# Antibody Fv variants against a Carnobacteriaceae DUF771 domain-containing protein

Target, the DUF771 domain-containing protein: MQTLDIQVQVPEDHVLIKRTELDELKNNDLTGKVWEMKDLSQATRRSADWLKEYILYPYRSDLEAFVKYPRGKGDRWKFGAKQMSRWLEDHLEEVM

Starting Fv, with heavy (HC) and light (LC) chains each numbered sequentially: VH: QVQLVQSGAEVKKPGSSVKVSCKASGYTITESLMHWVRQAPGQGLEWIGYILPEEDAIEYNQKFKDKATITADESTNTAYMELSSLRSEDTAVYYCARFALRTSYWGQGTLVTVSS VL: DIQMTQSPSTLSASVGDRVTITCSASSSVDVLHWYQQKPGKAPKLLIYTTSKLASGVPARFSGSGSGTEFTLTISSLQPDDFATYYCHQFQSSPLTFGQGTKVEVK

All structures and effects on binding here are computed estimates, not measurements.

## HC D56G + LC H33I + LC F90R

HC Asp56 rested against target Gly72, and LC His33 hydrogen-bonded to target Trp50. LC Phe90 lay against target Asp49, Trp50, Glu53 and Tyr54, with a backbone hydrogen bond to Ser47. Modeling suggested that the substitutions greatly loosened binding relative to the parent, here the starting design. The variant had no reliable placement, so no single cause could be identified.

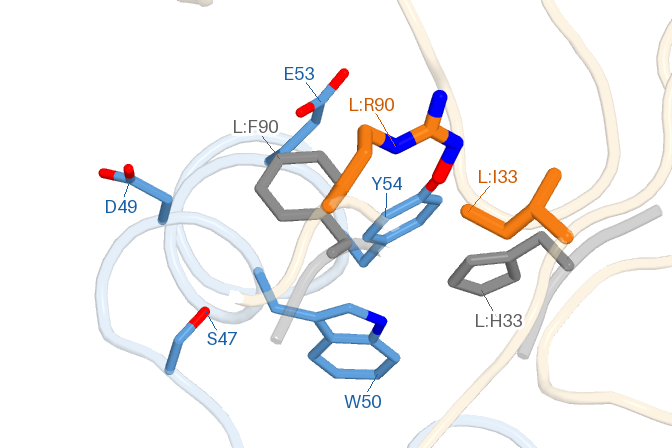
LC F90R and LC H33I (old side chains gray, new ones orange) near target Asp49, Trp50, Glu53 and Tyr54 (blue). Throughout, dashed lines are the polar contacts of just the one model drawn; the text follows the consensus of the predictions, so the two can differ.

## HC E54Y + HC F99R

HC Glu54 touched target Tyr57, formed a salt bridge with Arg60 and made a backbone hydrogen bond with Gly72. HC Phe99 contacted target Glu53 and Tyr54. The prediction placed this variant above the parent, which it replaced.

HC Tyr54 spread across target Tyr57, Arg60, Tyr69, Pro70 and Arg71 and hydrogen-bonded to Arg60, while HC Arg99 formed a salt bridge with target Glu53. Broader loop coverage and the new charge pair may both have helped.

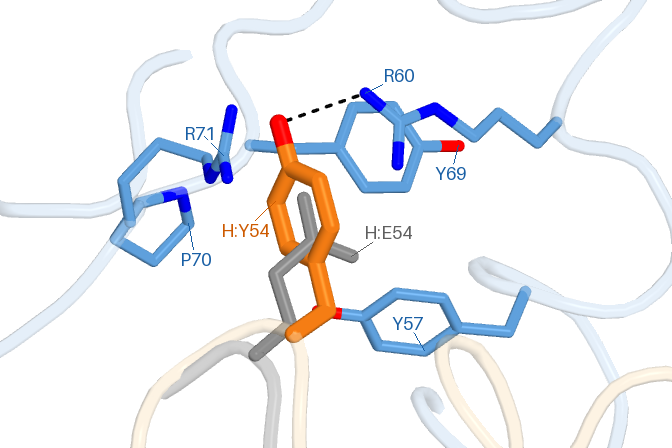
HC E54Y with target Tyr57, Arg60, Tyr69, Pro70 and Arg71.

## HC E55I + LC T49R + LC F90N

HC Glu55 paired with target Lys52, hydrogen-bonded to Tyr57 and touched Pro70 and Trp77. LC Thr49 grazed target Arg46, Trp50 and Met96, and LC Phe90 covered target Asp49, Trp50 and Tyr54. The variant was predicted to bind far worse than the parent. Its placement was uncertain, but removing both a salt bridge and an aromatic contact was a plausible cause.

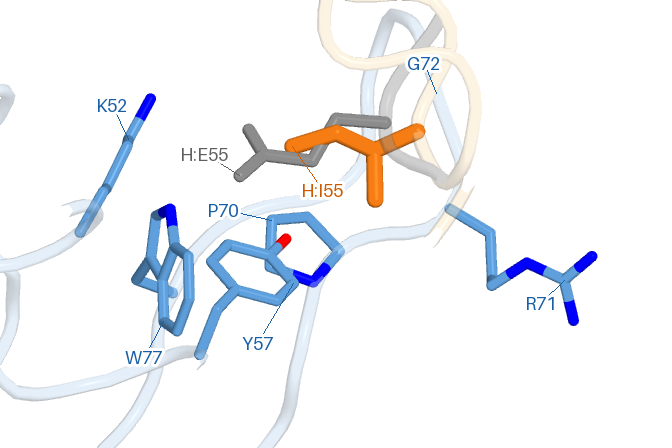
HC E55I, laid onto the parent's pose, near target Lys52, Tyr57, Pro70 and Trp77.

## HC E55Y + HC R99F + LC Q91T

HC Glu55 and HC Arg99 formed salt bridges with target Lys52 and Glu53, respectively, while LC Gln91 only brushed target Ser47. The computed interface was far poorer than the parent's, with no dependable binding geometry. The starting design had accommodated HC Phe99, so that reversion alone seemed an unlikely explanation.

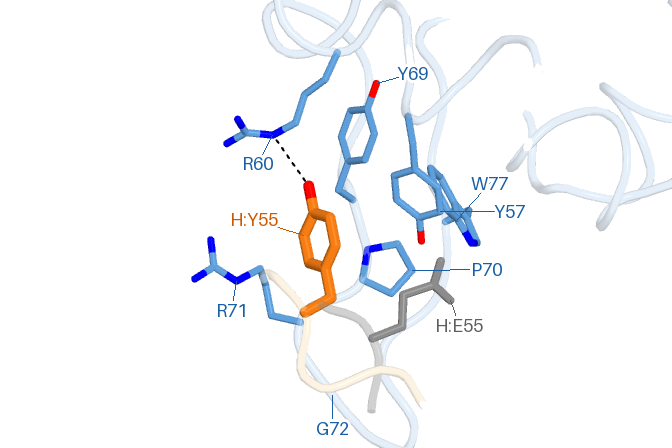
HC E55Y near target Tyr57, Arg60, Pro70 and Trp77.

## HC E31R + LC T49D + LC F90L

HC Glu31 touched target Tyr57 and paired with Arg60. LC Thr49 had only marginal contacts, whereas LC Phe90 lay against target Asp49, Trp50 and Tyr54. In the model, the variant performed far worse than the parent, and no convincing complex emerged. HC Arg31 may have repelled target Arg60, and leucine may have covered less surface than the LC Phe90 ring.

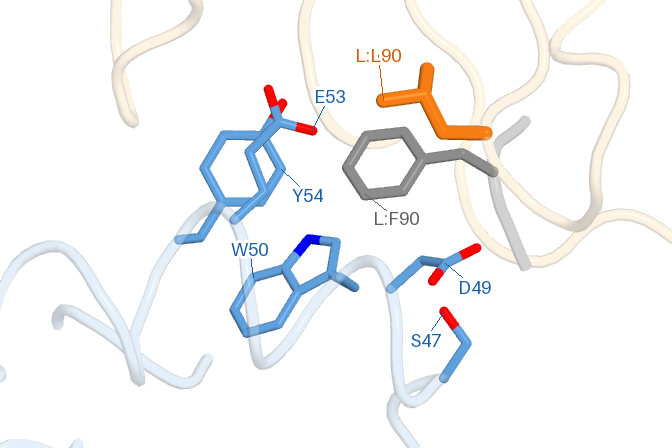
LC F90L near target Asp49, Trp50, Glu53 and Tyr54.

## HC E55V + HC D56E + HC L101G

HC Glu55 bonded to target Lys52 and Tyr57, HC Asp56 skimmed target Arg71 and Gly72, and HC Leu101 touched target Tyr59. The computed outcome was strongly negative for binding, and the variant could not be placed with confidence. Valine could not supply the glutamate's polar bonds, and glycine may have left CDR-H3 too flexible.

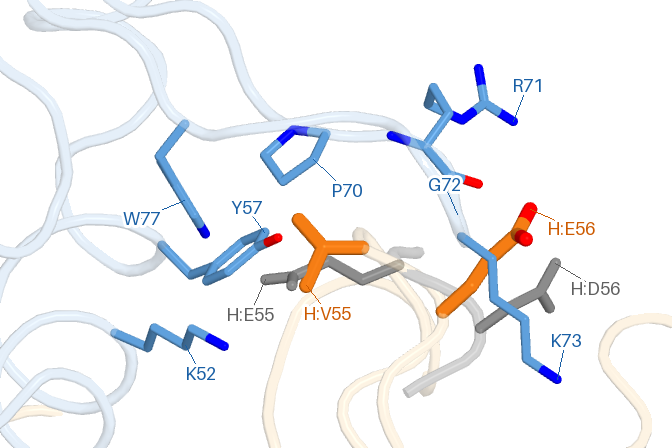
HC E55V and HC D56E, laid onto the parent's pose, near target Lys52, Tyr57, Arg71 and Gly72.

## HC A100L

HC Ala100 made only faint contact with target Tyr54. The modeled complex suggested that the substitution tightened binding, and the variant became the parent.

HC Leu100 lightly touched target Tyr54 and Pro58. Its neighbor HC Leu101 exchanged target Tyr59 for Trp50 and Glu94, and HC His35 settled against target Glu53. The benefit probably came partly from reseating the surrounding residues.

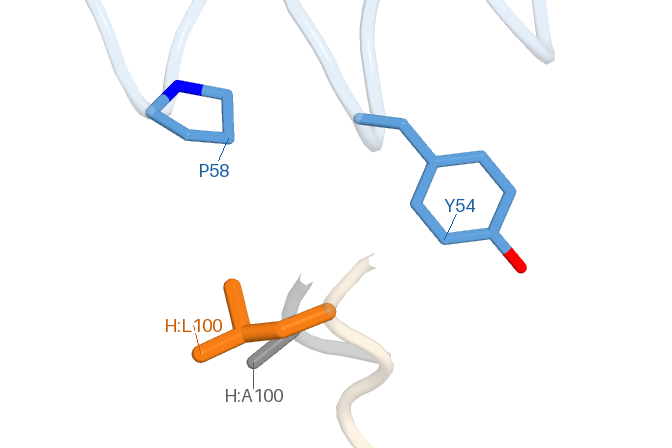
HC A100L with target Tyr54 and Pro58.

## LC V31E

LC Val31 rested against target Arg46. The prediction ranked the variant below the parent. LC Glu31 formed a salt bridge with that arginine, but HC Tyr50 lost target Asp49 and HC Glu55 lost target Pro70. An exposed salt bridge often contributes little, and this one apparently did not offset the losses elsewhere.

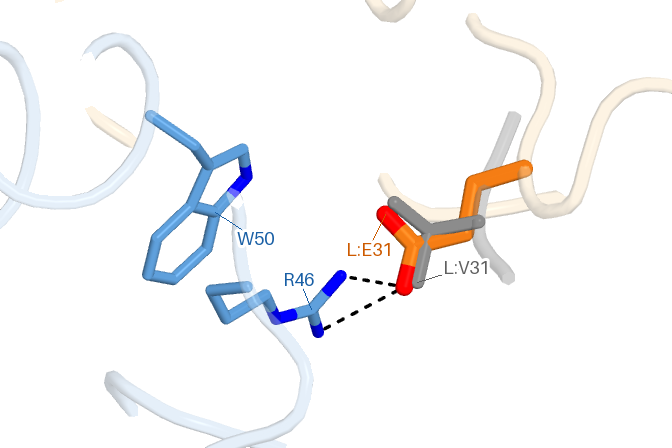
LC V31E with target Arg46 and Trp50.

## HC L101I + LC F90R

HC Leu101 contacted target Trp50, Tyr54 and Glu94, and LC Phe90 lay across target Asp49, Trp50, Glu53 and Tyr54. The variant was expected to bind far worse than the parent.

LC Arg90 formed a salt bridge with target Glu53 and a hydrogen bond to Tyr54, but both new residues lost target Trp50, and HC Tyr50 lost target Asp49. The polar bonds seemed a poor exchange for that packing.

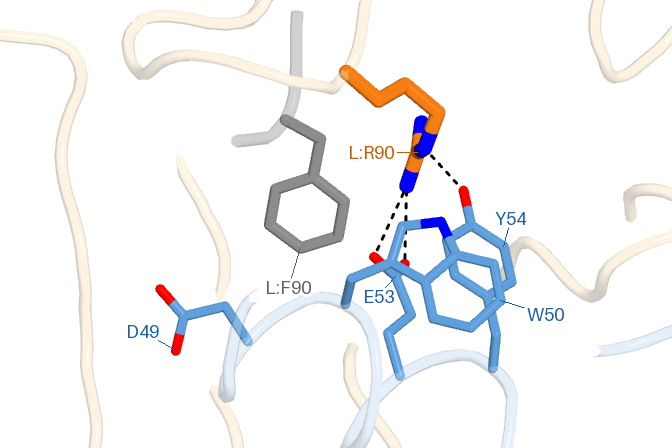
LC F90R with target Asp49, Trp50, Glu53 and Tyr54.

## HC Y54L + HC E55D + LC H33S

HC Tyr54 covered target Tyr57, Arg60 and the Tyr69–Arg71 loop. HC Glu55 bonded to target Lys52 and Tyr57, and LC His33 grazed target Trp50. The predicted interface fell far short of the parent's.

HC Leu54 kept only target Arg60, and LC Ser33 made no consistent contact. HC Asp55 paired with target Arg60 instead of Lys52, while HC Glu31 lost that arginine. The shorter side chains apparently could not maintain the original arrangement.

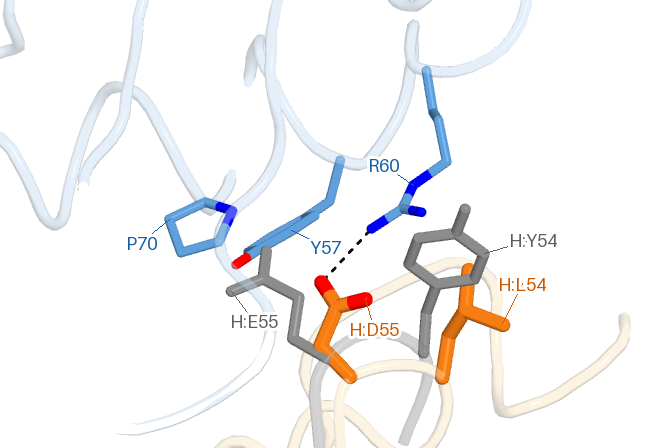
HC E55D and HC Y54L near target Tyr57, Arg60 and Pro70, with the parent laid onto the new pose.

## HC E31F + HC L33F + HC L52I

HC Glu31 touched target Tyr57 and paired with Arg60. HC Leu33 contacted target Glu53, and HC Leu52 contacted target Tyr57. The modeled variant outperformed the parent and was carried forward.

HC Phe31 lay against target Tyr57 and Arg60, HC Phe33 spanned target Asp49, Lys52 and Glu53, and HC Ile52 kept target Tyr57. HC Tyr54 left target Arg60 and hydrogen-bonded to the Tyr69 backbone. Broader aromatic packing plausibly outweighed the lost salt bridge, although no substitution was tested alone.

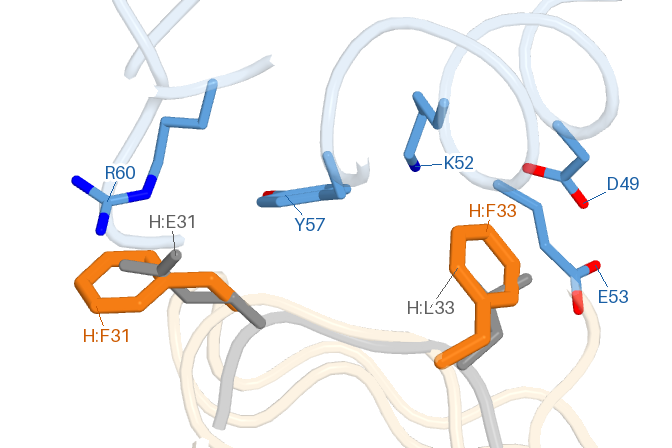
HC L33F and HC E31F with target Asp49, Lys52, Glu53, Tyr57 and Arg60.

## HC S32M

HC Ser32 only brushed target Tyr57. The computed effect on binding was negative relative to the parent. HC Met32 merely grazed target Tyr57 and Pro58. Elsewhere, LC Asp30 gained a salt bridge with target Arg45, and LC Lys52 lost a hydrogen bond to the target Met96 backbone. These contacts did not clearly explain the decline.

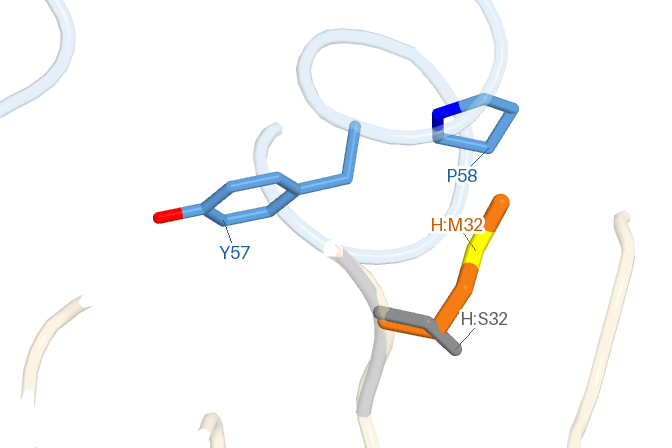
HC S32M with target Tyr57 and Pro58.

## HC F31L + HC H35N

HC Phe31 lay against target Tyr57 and Arg60, and HC His35 both touched and hydrogen-bonded to target Glu53. Modeling suggested looser binding than the parent's.

HC Leu31 kept both partners, while HC Asn35 kept only the hydrogen bond. HC Phe33 shifted from target Asp49 to Tyr57, and HC Tyr54 lost its bond to target Tyr69. The smaller side chains may have fitted less snugly.

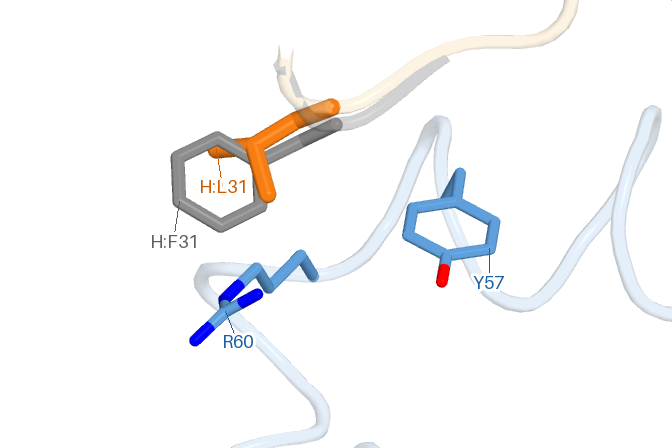
HC F31L with target Tyr57 and Arg60.

## HC F31L + HC S32A + HC R102L

HC Phe31 contacted target Tyr57 and Arg60, HC Ser32 skimmed target Tyr57, and HC Arg102 formed salt bridges with target Glu93 and Glu94. The prediction put the variant far below the parent.

HC Leu31 again kept its partners, but neither HC Ala32 nor HC Leu102 held a stable contact. Losing both salt bridges was the likeliest reason for a steeper drop than with the previous variant.

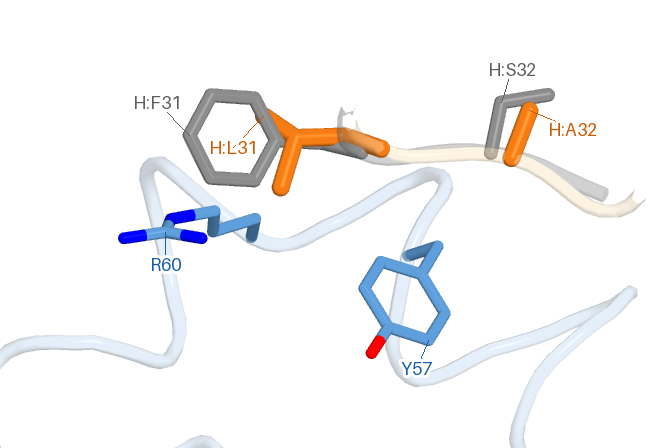
HC F31L and HC S32A near target Tyr57 and Arg60.

## HC F33Y + HC E55I + HC R102K

HC Phe33 spanned target Asp49, Lys52 and Glu53. HC Glu55 bonded to target Lys52 and Tyr57, and HC Arg102 paired with target Glu93 and Glu94. The variant was predicted to bind worse than the parent.

HC Tyr33 added a hydrogen bond to target Asp49, but HC Ile55 touched only target Arg71. HC Lys102 hydrogen-bonded to the target Glu93 backbone and touched Glu94 without forming salt bridges. The lost charge pairs probably outweighed the new hydrogen bonds.

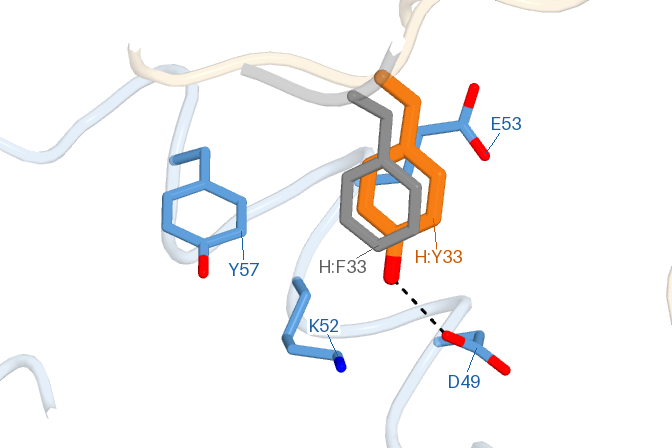
HC F33Y with target Asp49, Lys52, Glu53 and Tyr57.

## The final design and what the predictions favored

The best design carried HC E31F + L33F + L52I + E54Y + F99R + A100L, with LC unchanged. It was predicted to bind far better than the start, through a confidently modeled interface.

Final sequence: VH: QVQLVQSGAEVKKPGSSVKVSCKASGYTITFSFMHWVRQAPGQGLEWIGYIIPYEDAIEYNQKFKDKATITADESTNTAYMELSSLRSEDTAVYYCARRLLRTSYWGQGTLVTVSS VL: DIQMTQSPSTLSASVGDRVTITCSASSSVDVLHWYQQKPGKAPKLLIYTTSKLASGVPARFSGSGSGTEFTLTISSLQPDDFATYYCHQFQSSPLTFGQGTKVEVK

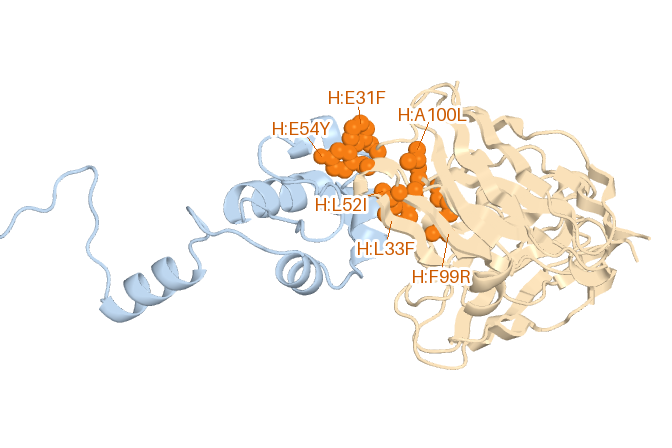
The final complex, with the target pale blue, the binder pale orange and side chains that differ from the start as orange spheres.

The predictions favored broad packing over the target's Asp49–Tyr54 helix and the neighboring Tyr57, Pro58, Arg60 and Tyr69–Arg71. Aromatic rings at HC 31, HC 33, HC 54 and LC 90 supplied much of it, supported by aliphatic side chains at HC 52, 100 and 101. Only HC Leu100 was shown to improve the prediction on its own.

They also favored specific polar partners: HC Glu55 for target Lys52 and Tyr57, HC His35 and HC Arg99 for target Glu53, HC Tyr50 for target Asp49, and HC Arg102 for target Glu93 and Glu94. LC Lys52 added hydrogen bonds to the target backbone at Glu93 and Met96.

The predictions argued against replacing HC Glu55, HC Arg102 or LC Phe90, even conservatively, although those substitutions always came with others. They also disfavored methionine at HC 32 and glutamate at LC 31. New salt bridges were best avoided where they came at the expense of established packing.